A binder for this site on an L,D-transpeptidase family protein from a Pseudomonadota bacterium had to satisfy mixed chemistry. Exposed aromatic and aliphatic side chains lay among carboxylates, amides and glycine-containing loops, so covering the nonpolar surface meant accommodating its polar neighbours too.

Target sequence: MGEEQTQPAVAPVQRVQSGTLHRRPKADRVVVEKAKRTLYLYRGQECLKSYPVALGQRPSGAKCRSGDLRTPEGRYTLDWRNPDSKYFRSIHISYPNARELQEAHRTGQDPGGEIMIHGAPQNPAEQARMLGKGADWTAGCIALHNEHMQEIWDAVEDGTPIEILP

Starting binder, a helical miniprotein of 75 residues: SEYDRLRRRFSRLLRDDPLLSRYAMREMRSIYYNSEYGRRLRRRRRDYYYDDAYRAFIRRLRRLYRLLEDIVYRR

Predicted complex (target, then binder):
């Protein structure tokens, strides 16, 4: 009698190497509406989820100078990330973009940089300093609760476009 | 090293442009401090050479160089 193979050999190991086993869809673009303090994850036309955010301490108007405490407005790329941030995790926003840098250069201004999407500190002393700055507490970054930052971290790959609207 | 050669390219590109030089130095420092390569060096963790972390760091610096090159040579 030939052998009965009710189940062929399984080789599932390659799926474990991906680092993500979820079938949850990845976002292909991110949108932030500053006026609504909301970050949206999209895949095509579908809004996958939205999250409340905190902005820079001067939240009106687009960032254009180092130290102005404003959050950028425009189109950027989420181009690299740091898993070991003092604010939990961070994903870099490519501010200034080329047009902004050219304009800053033309006018002799320092446009600033180091604008991230990130979580919040878990250290109680740093949390207290954060609360003393009000609801929009950053220097221009876009901050979220850490559980929301973790979801974004898992849903967004480096290279994903982001648009930041007034 | 690739890093040393790239730093020299930044210097040549920006030698007559102190504003962009200062911007570039700040951006390079930020990329270093936030990179896996830079974090591992600061933690003095030297078990093995991490080519992927170094390559990712260099790739990000090259993107910055291309951006600055476009600014310098735009008319």
């Amino acid at each position: 009698m030939g052998e009965e193979q009710t189940q062929p050999a399984v080789a599932p190991v390659q799926r474990v190497q991906s680092g993500t086993l979820h079938r949850r869809p990845k976002a292909d673009r991110v949108v932030v509406e500053k006026a609504k303090r909301t970050l949206y994850l999209y895949r095509g036309q579908e809004c996958l989820k939205s999250y409340p955010v905190a902005l820079g301490q001067r939240p009106s108007g687009a960032k254009c100078r180092s130290g102005d405490l404003r959050t950028p407005e425009g189109r950027y790329t989420l181009d690299w990330r740091n898993p070991d941030s003092k604010y939990f995790r961070s994903i870099h926003i490519s501010y200034p973009n080329a047009r902004e840098l050219q304009e800053a250069h033309r006018t002799g201004q320092d446009p600033g940089g180091e604008i991230m999407i990130h979580g919040a500190p878990q250290n109680p002393a740093e949390q207290a300093r954060m609360l003393g700055k009000g609801a929009d507490w950053t220097a221009g970054c876009i901050a979220l609760h850490n559980e929301h930052m973790q979801e974004i971290w898992d849903a967004v790959e480096d290279g994903t476009p982001i648009e930041i609207l007034p | 090293s690739e890093y040393d050669r790239l730093r020299r390219r930044f210097s040549r590109l920006l030698r007559d442009d102190p504003l962009l030089s200062r911007y570039a130095m700040r951006e390079m420092r930020s990329i270093y401090y936030n990179s896996e390569y830079g974090r591992r060096l600061r933690r003095r963790r030297r078990d093995y050479y991490y080519d992927d972390a170094y390559r990712a760091f260099i790739r990000r610096l090259r993107r910055l160089y291309r951006l600055l090159e476009d600014i310098v040579y735009r008319r």

All structures and binding outcomes here were predicted by computer, with designs ranked by a modelled interface score, and none was measured. Each variant was built on and compared with the baseline, the best design up to that point.

## Variant 1

R63D+I71F+R74K ranked worse than the starting design. In binder helix 4, Phe71 met the same target residues as isoleucine had (Leu101, Gln102 and His105), but nearby Leu67 lost its hold on target Ala98 and Leu101. Position 63 had no stable partner before or after, and position 74 gave up only a glancing contact. The larger ring may have displaced the helix, though its effect was not tested alone.

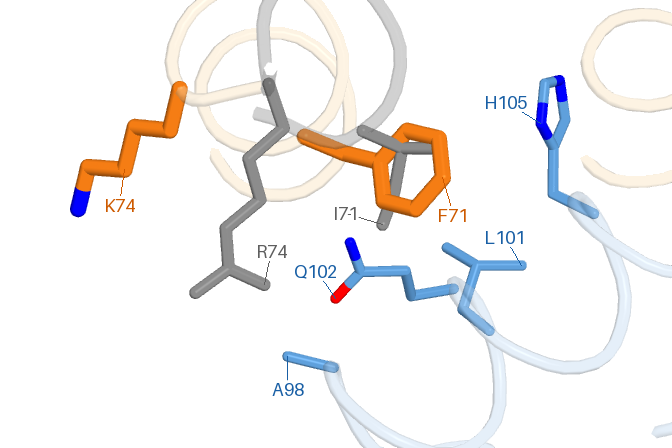
I71F and R74K near target Leu101, Gln102 and His105, with old side chains gray, new ones orange and target residues blue. Each close-up shows one of several predicted models, with close polar atoms joined by dashes; a bond that most other predictions lack is treated as absent in the text.

## Variant 2

N34Q was far inferior by the score. Asn34, in binder helix 2, had rested against target Trp80 and Asn82 and hydrogen-bonded to the latter. Glutamine kept only the Trp80 contact, suggesting that one extra methylene put the amide out of register.

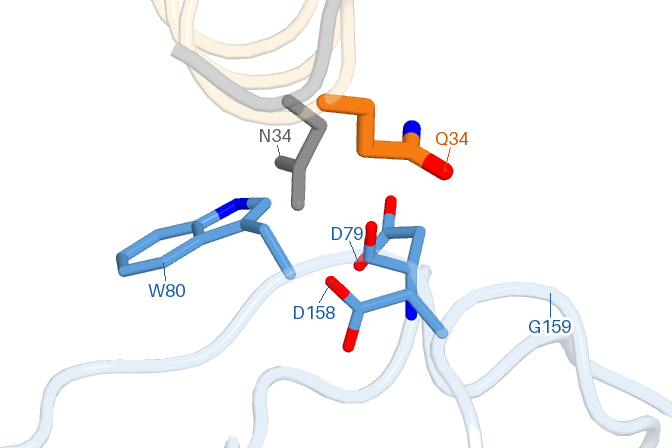
N34Q near target Asp79 and Trp80, with the old binder laid onto the new pose.

## Variant 3

Y23F ranked better and became the baseline. Both rings sat against target Pro96, Leu101 and Pro111 from binder helix 2, so the contacts did not explain the gain. Possibly this nonpolar patch offered the tyrosine hydroxyl nothing in return for shedding water.

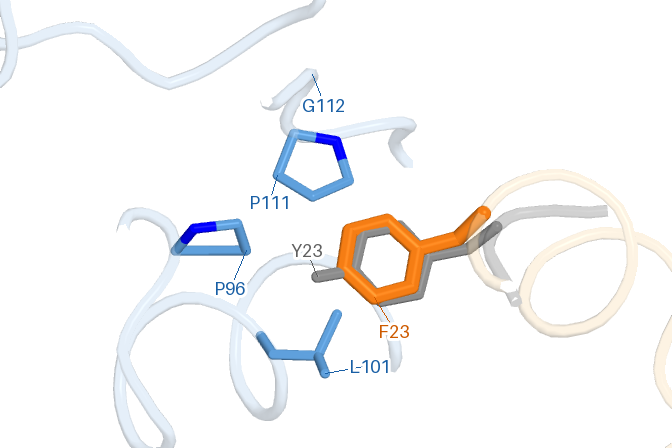
Y23F beside target Pro96, Leu101 and Pro111.

## Variant 4

F23K+E27Q+R39W ranked far worse, and the binder could no longer be placed reliably. Lysine replaced the ring on the nonpolar patch, while tryptophan replaced the helix 3 arginine that had hydrogen-bonded to target Asn82. Binder Glu27 had only grazed target Gly113 and Glu114. Any of the substitutions could have contributed.

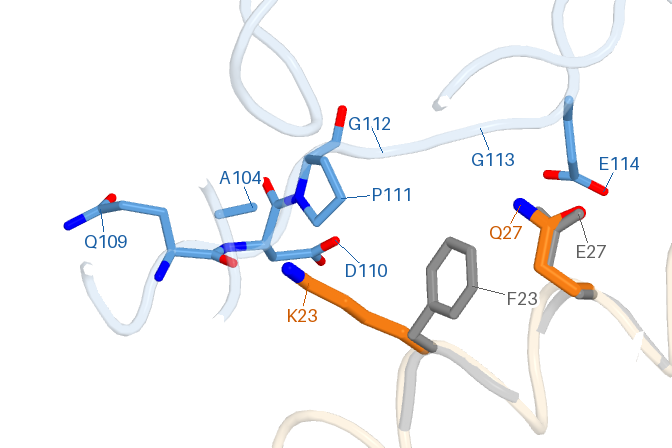
F23K and E27Q laid onto the earlier design's pose, near target Asp110, Pro111 and Glu114.

## Variant 5

D17Y+L19V+I71V scored about level with the baseline, which stayed. In the binder's loop, Tyr17 leaned on target His105 in place of aspartate's hydrogen bond. Val19 kept target Gly108 but no longer reached His105 or Gln109, while Val71 retained all of isoleucine's partners. This region seemed tolerant, although opposing effects could have cancelled.

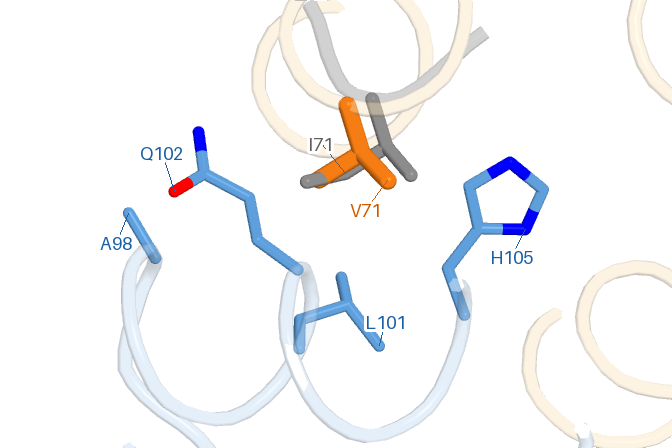
I71V beside target Leu101, Gln102 and His105.

## Variant 6

By the score, D17A+R39G+R60K was far inferior. Ala17 and Gly39 gave up hydrogen bonds to target His105 and Asn82 respectively, while Lys60 still lay against target Trp80. The salt bridge from binder Arg43 to target Asp84 also disappeared, as did the hydrogen bond from binder Ser30 to target Glu114. Since the previous variant had tolerated losing Asp17, suspicion fell more on Gly39, which might also have loosened its helix.

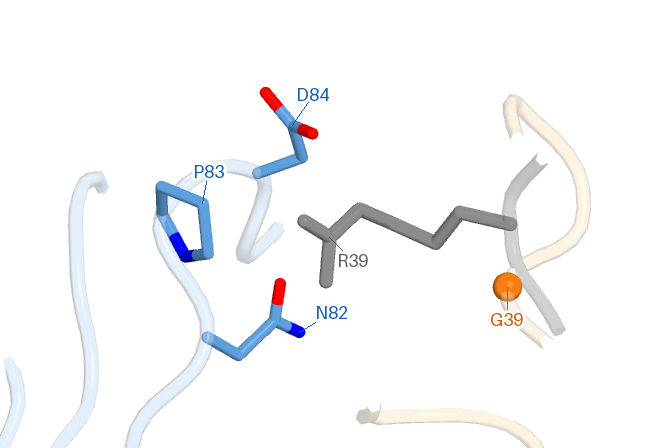
R39G near target Asn82, Pro83 and Asp84.

## Variant 7

L19Y+N34L+R43K also ranked far worse. Leu34 kept target Trp80 and Asn82 and added Met116, but could not hydrogen-bond. Lys43 lost arginine's salt bridge to target Asp84, and Tyr19 lost contact with target His105. Added nonpolar contact apparently did not compensate for the missing polar interactions.

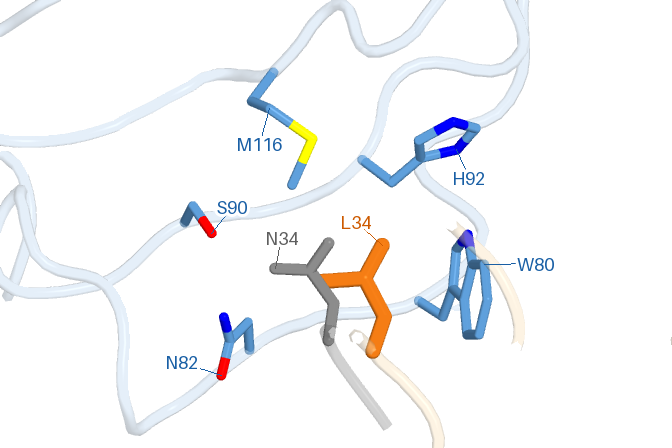
N34L among target Trp80, Asn82 and Met116.

## Variant 8

With F23V+R26Y+R39E, the design was far inferior by the score and had no dependable docked position. Binder Arg26 had formed a salt bridge with target Asp110 and a hydrogen bond to the Gly112 backbone, a pairing tyrosine could not reproduce. The ring at 23 and the positive charge at 39 went at the same time, so the cause remained unresolved.

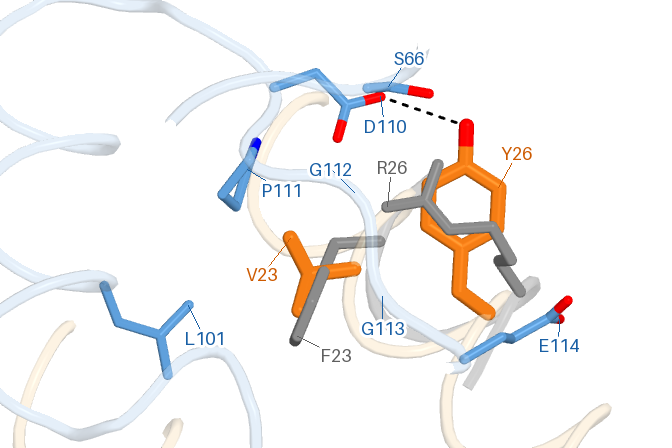
R26Y and F23V near target Leu101, Asp110, Pro111 and Gly112.

## Variant 9

N34H+R39E+L67F ranked below the baseline. His34 preserved the hydrogen bond to target Asn82 and reached Met116, and Phe67 added target Asn97 to leucine's contacts. Glu39, however, lost arginine's bond to Asn82 and brought a negative charge close to target Asp84. Repulsion was a plausible, unproven explanation.

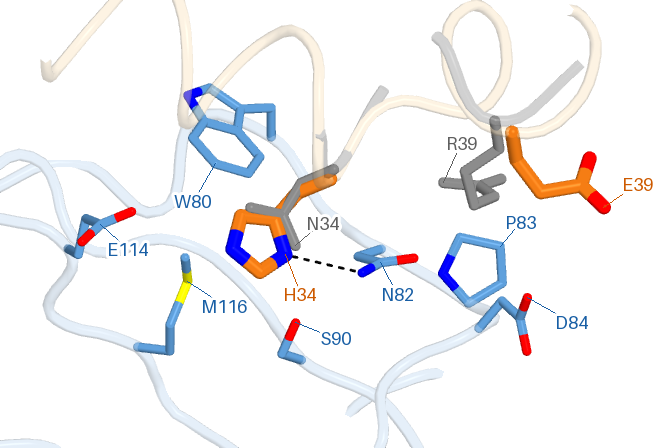
N34H and R39E near target Trp80, Asn82, Asp84 and Met116.

## Variant 10

E27L alone ranked far worse. Glutamate in binder helix 2 had just brushed target Gly113 and Glu114, and leucine just brushed Pro96 and Leu101. Such faint contacts did not account for so large a drop.

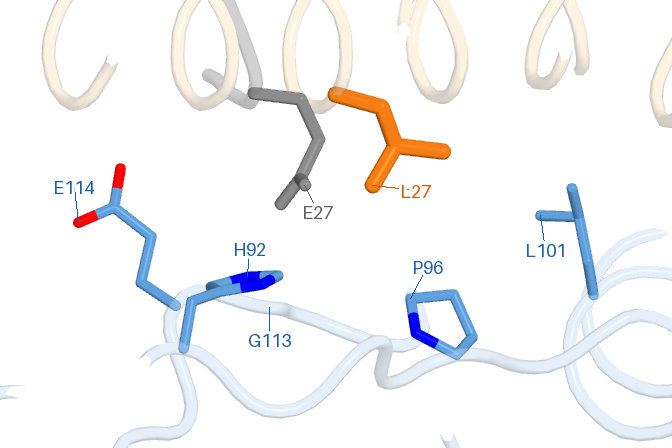
E27L near target Pro96, Leu101, Gly113 and Glu114.

## Variant 11

The score placed S30D far below the baseline. Binder Ser30 had hydrogen-bonded to target Glu114, whereas aspartate touched Trp80 and set its carboxylate near that of Glu114. Binder Phe23 also lost target Pro111, and binder Asn34 lost its bond to Asn82. Like charges probably disturbed the seating of helix 2.

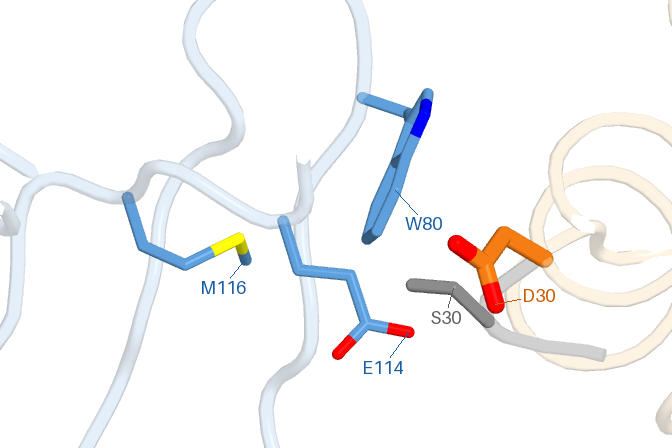
S30D beside target Trp80, Glu114 and Met116.

## Variant 12

L19F left the ranking essentially unchanged and was not kept. The ring, in binder helix 2, retained target His105, Gly108 and Gln109 and added Ala104. Greater coverage here brought no evident predicted benefit.

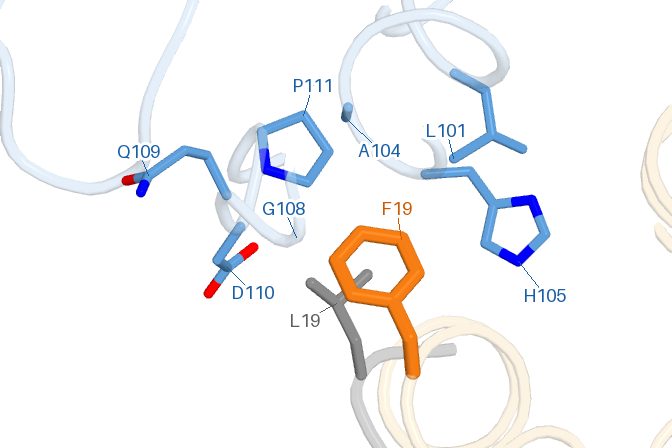
L19F beside target Ala104, His105, Gly108 and Gln109.

## Variant 13

L68V was comparable by the score, so the baseline stood. Either side chain in binder helix 4 only skimmed target Leu101, consistent with a peripheral position.

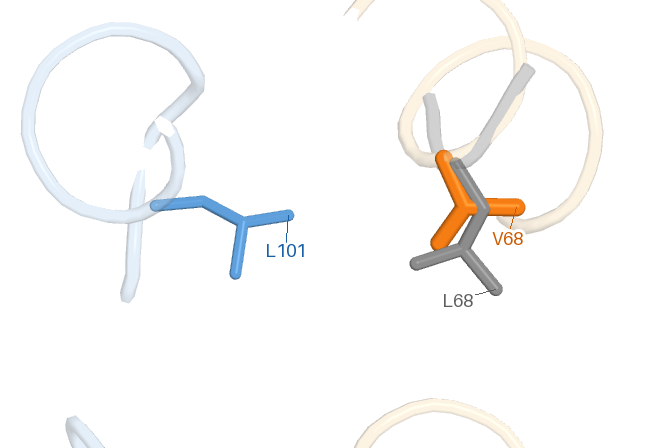
L68V near target Leu101.

## Variant 14

L19F+S30F+I71V was superior by the score, and all its substitutions joined Y23F in the new baseline. Phe30 traded serine's hydrogen bond for packing across target Trp80, His92, Glu114 and Met116. Phe19 again reached target Ala104, Val71 kept isoleucine's partners, and binder Arg63 gained a salt bridge to target Asp79.

L19F had been neutral alone and I71V had belonged to a neutral combination. The ring at 30, well suited to aromatic and methionine neighbours, was therefore the likeliest contributor, though S30F was never tested by itself.

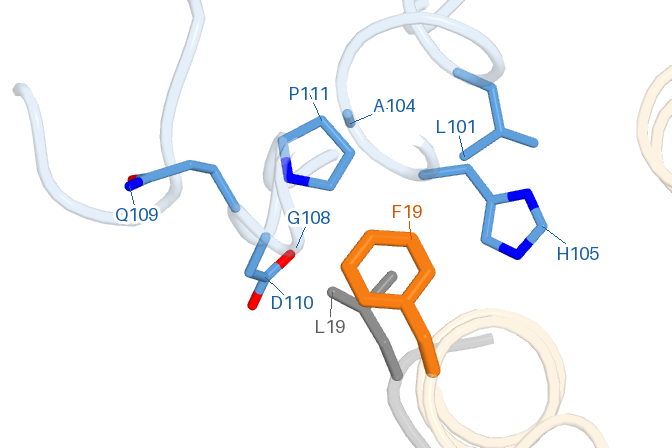
L19F in this combination, beside target Ala104, His105, Gly108 and Gln109.

## Variant 15

R74N ranked about the same and was set aside. Near the binder's C-terminus, both side chains made only marginal contact with target Gln102, so the positive charge seemed dispensable.

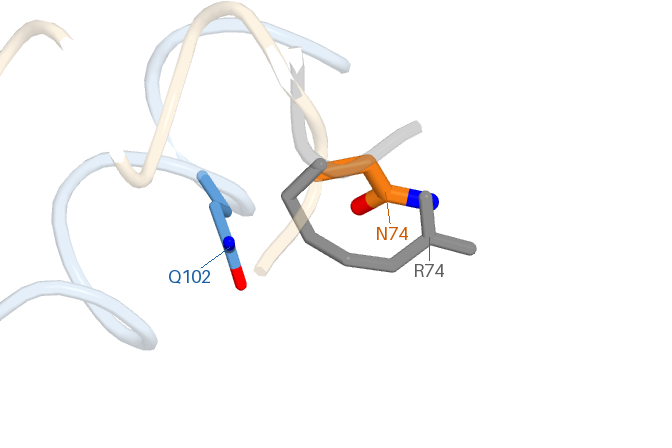
R74N near target Gln102.

## Variant 16

F30R was inferior by the score. Arginine formed a salt bridge with target Glu114 but abandoned Trp80, His92 and Met116. Binder Ile31 also lost target Trp80, and binder Arg26 lost Gly112. Covering the nonpolar surface apparently mattered more here than pairing the charge.

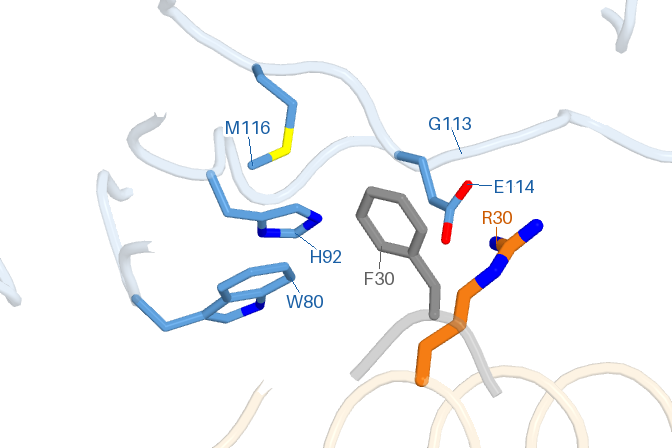
F30R among target Trp80, His92, Glu114 and Met116.

## The final design

Variant 14 was the best overall. It carried L19F+Y23F+S30F+I71V, ranked better than the start and had a confidently predicted interface.

Final sequence: SEYDRLRRRFSRLLRDDPFLSRFAMREMRFIYYNSEYGRRLRRRRRDYYYDDAYRAFIRRLRRLYRLLEDVVYRR

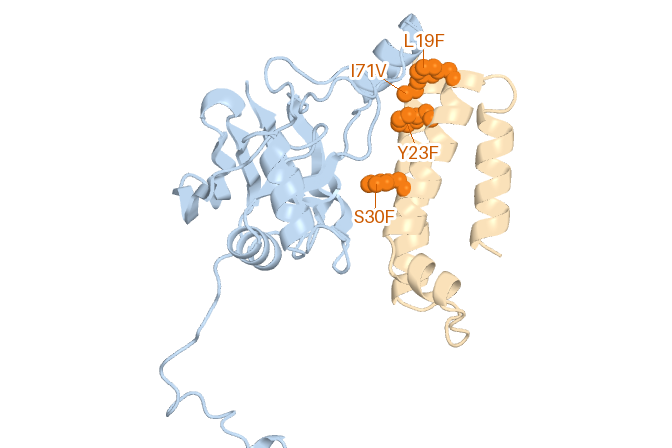
The final complex, with the target pale blue, the binder pale orange and side chains differing from the start as orange spheres.

## What the target wants

The predictions favored phenylalanine at binder position 23, against target Pro96, Leu101 and Pro111, and at 30, against Trp80, His92 and Met116. Binder Ile31 and Arg60 also covered Trp80, while Leu20, Leu67 and Val71 met the target helix bearing Leu101 and His105. Positions 19, 68 and 74 allowed some latitude.

Among polar contacts, the predictions favored a short amide at binder position 34, hydrogen-bonded to target Asn82. The best design also paired binder Arg26, Arg39 and Arg63 with target Asp110, Asp84 and Asp79 respectively, though these arginines were only ever changed in combinations.

The predictions argued against charge at 30, especially a carboxylate facing target Glu114, against lengthening Asn34 to glutamine, and against replacing Glu27 with leucine despite its scant contacts. Less certainly, they disfavored losing the ring at 23, an acid at 39 and a bulky ring at 71.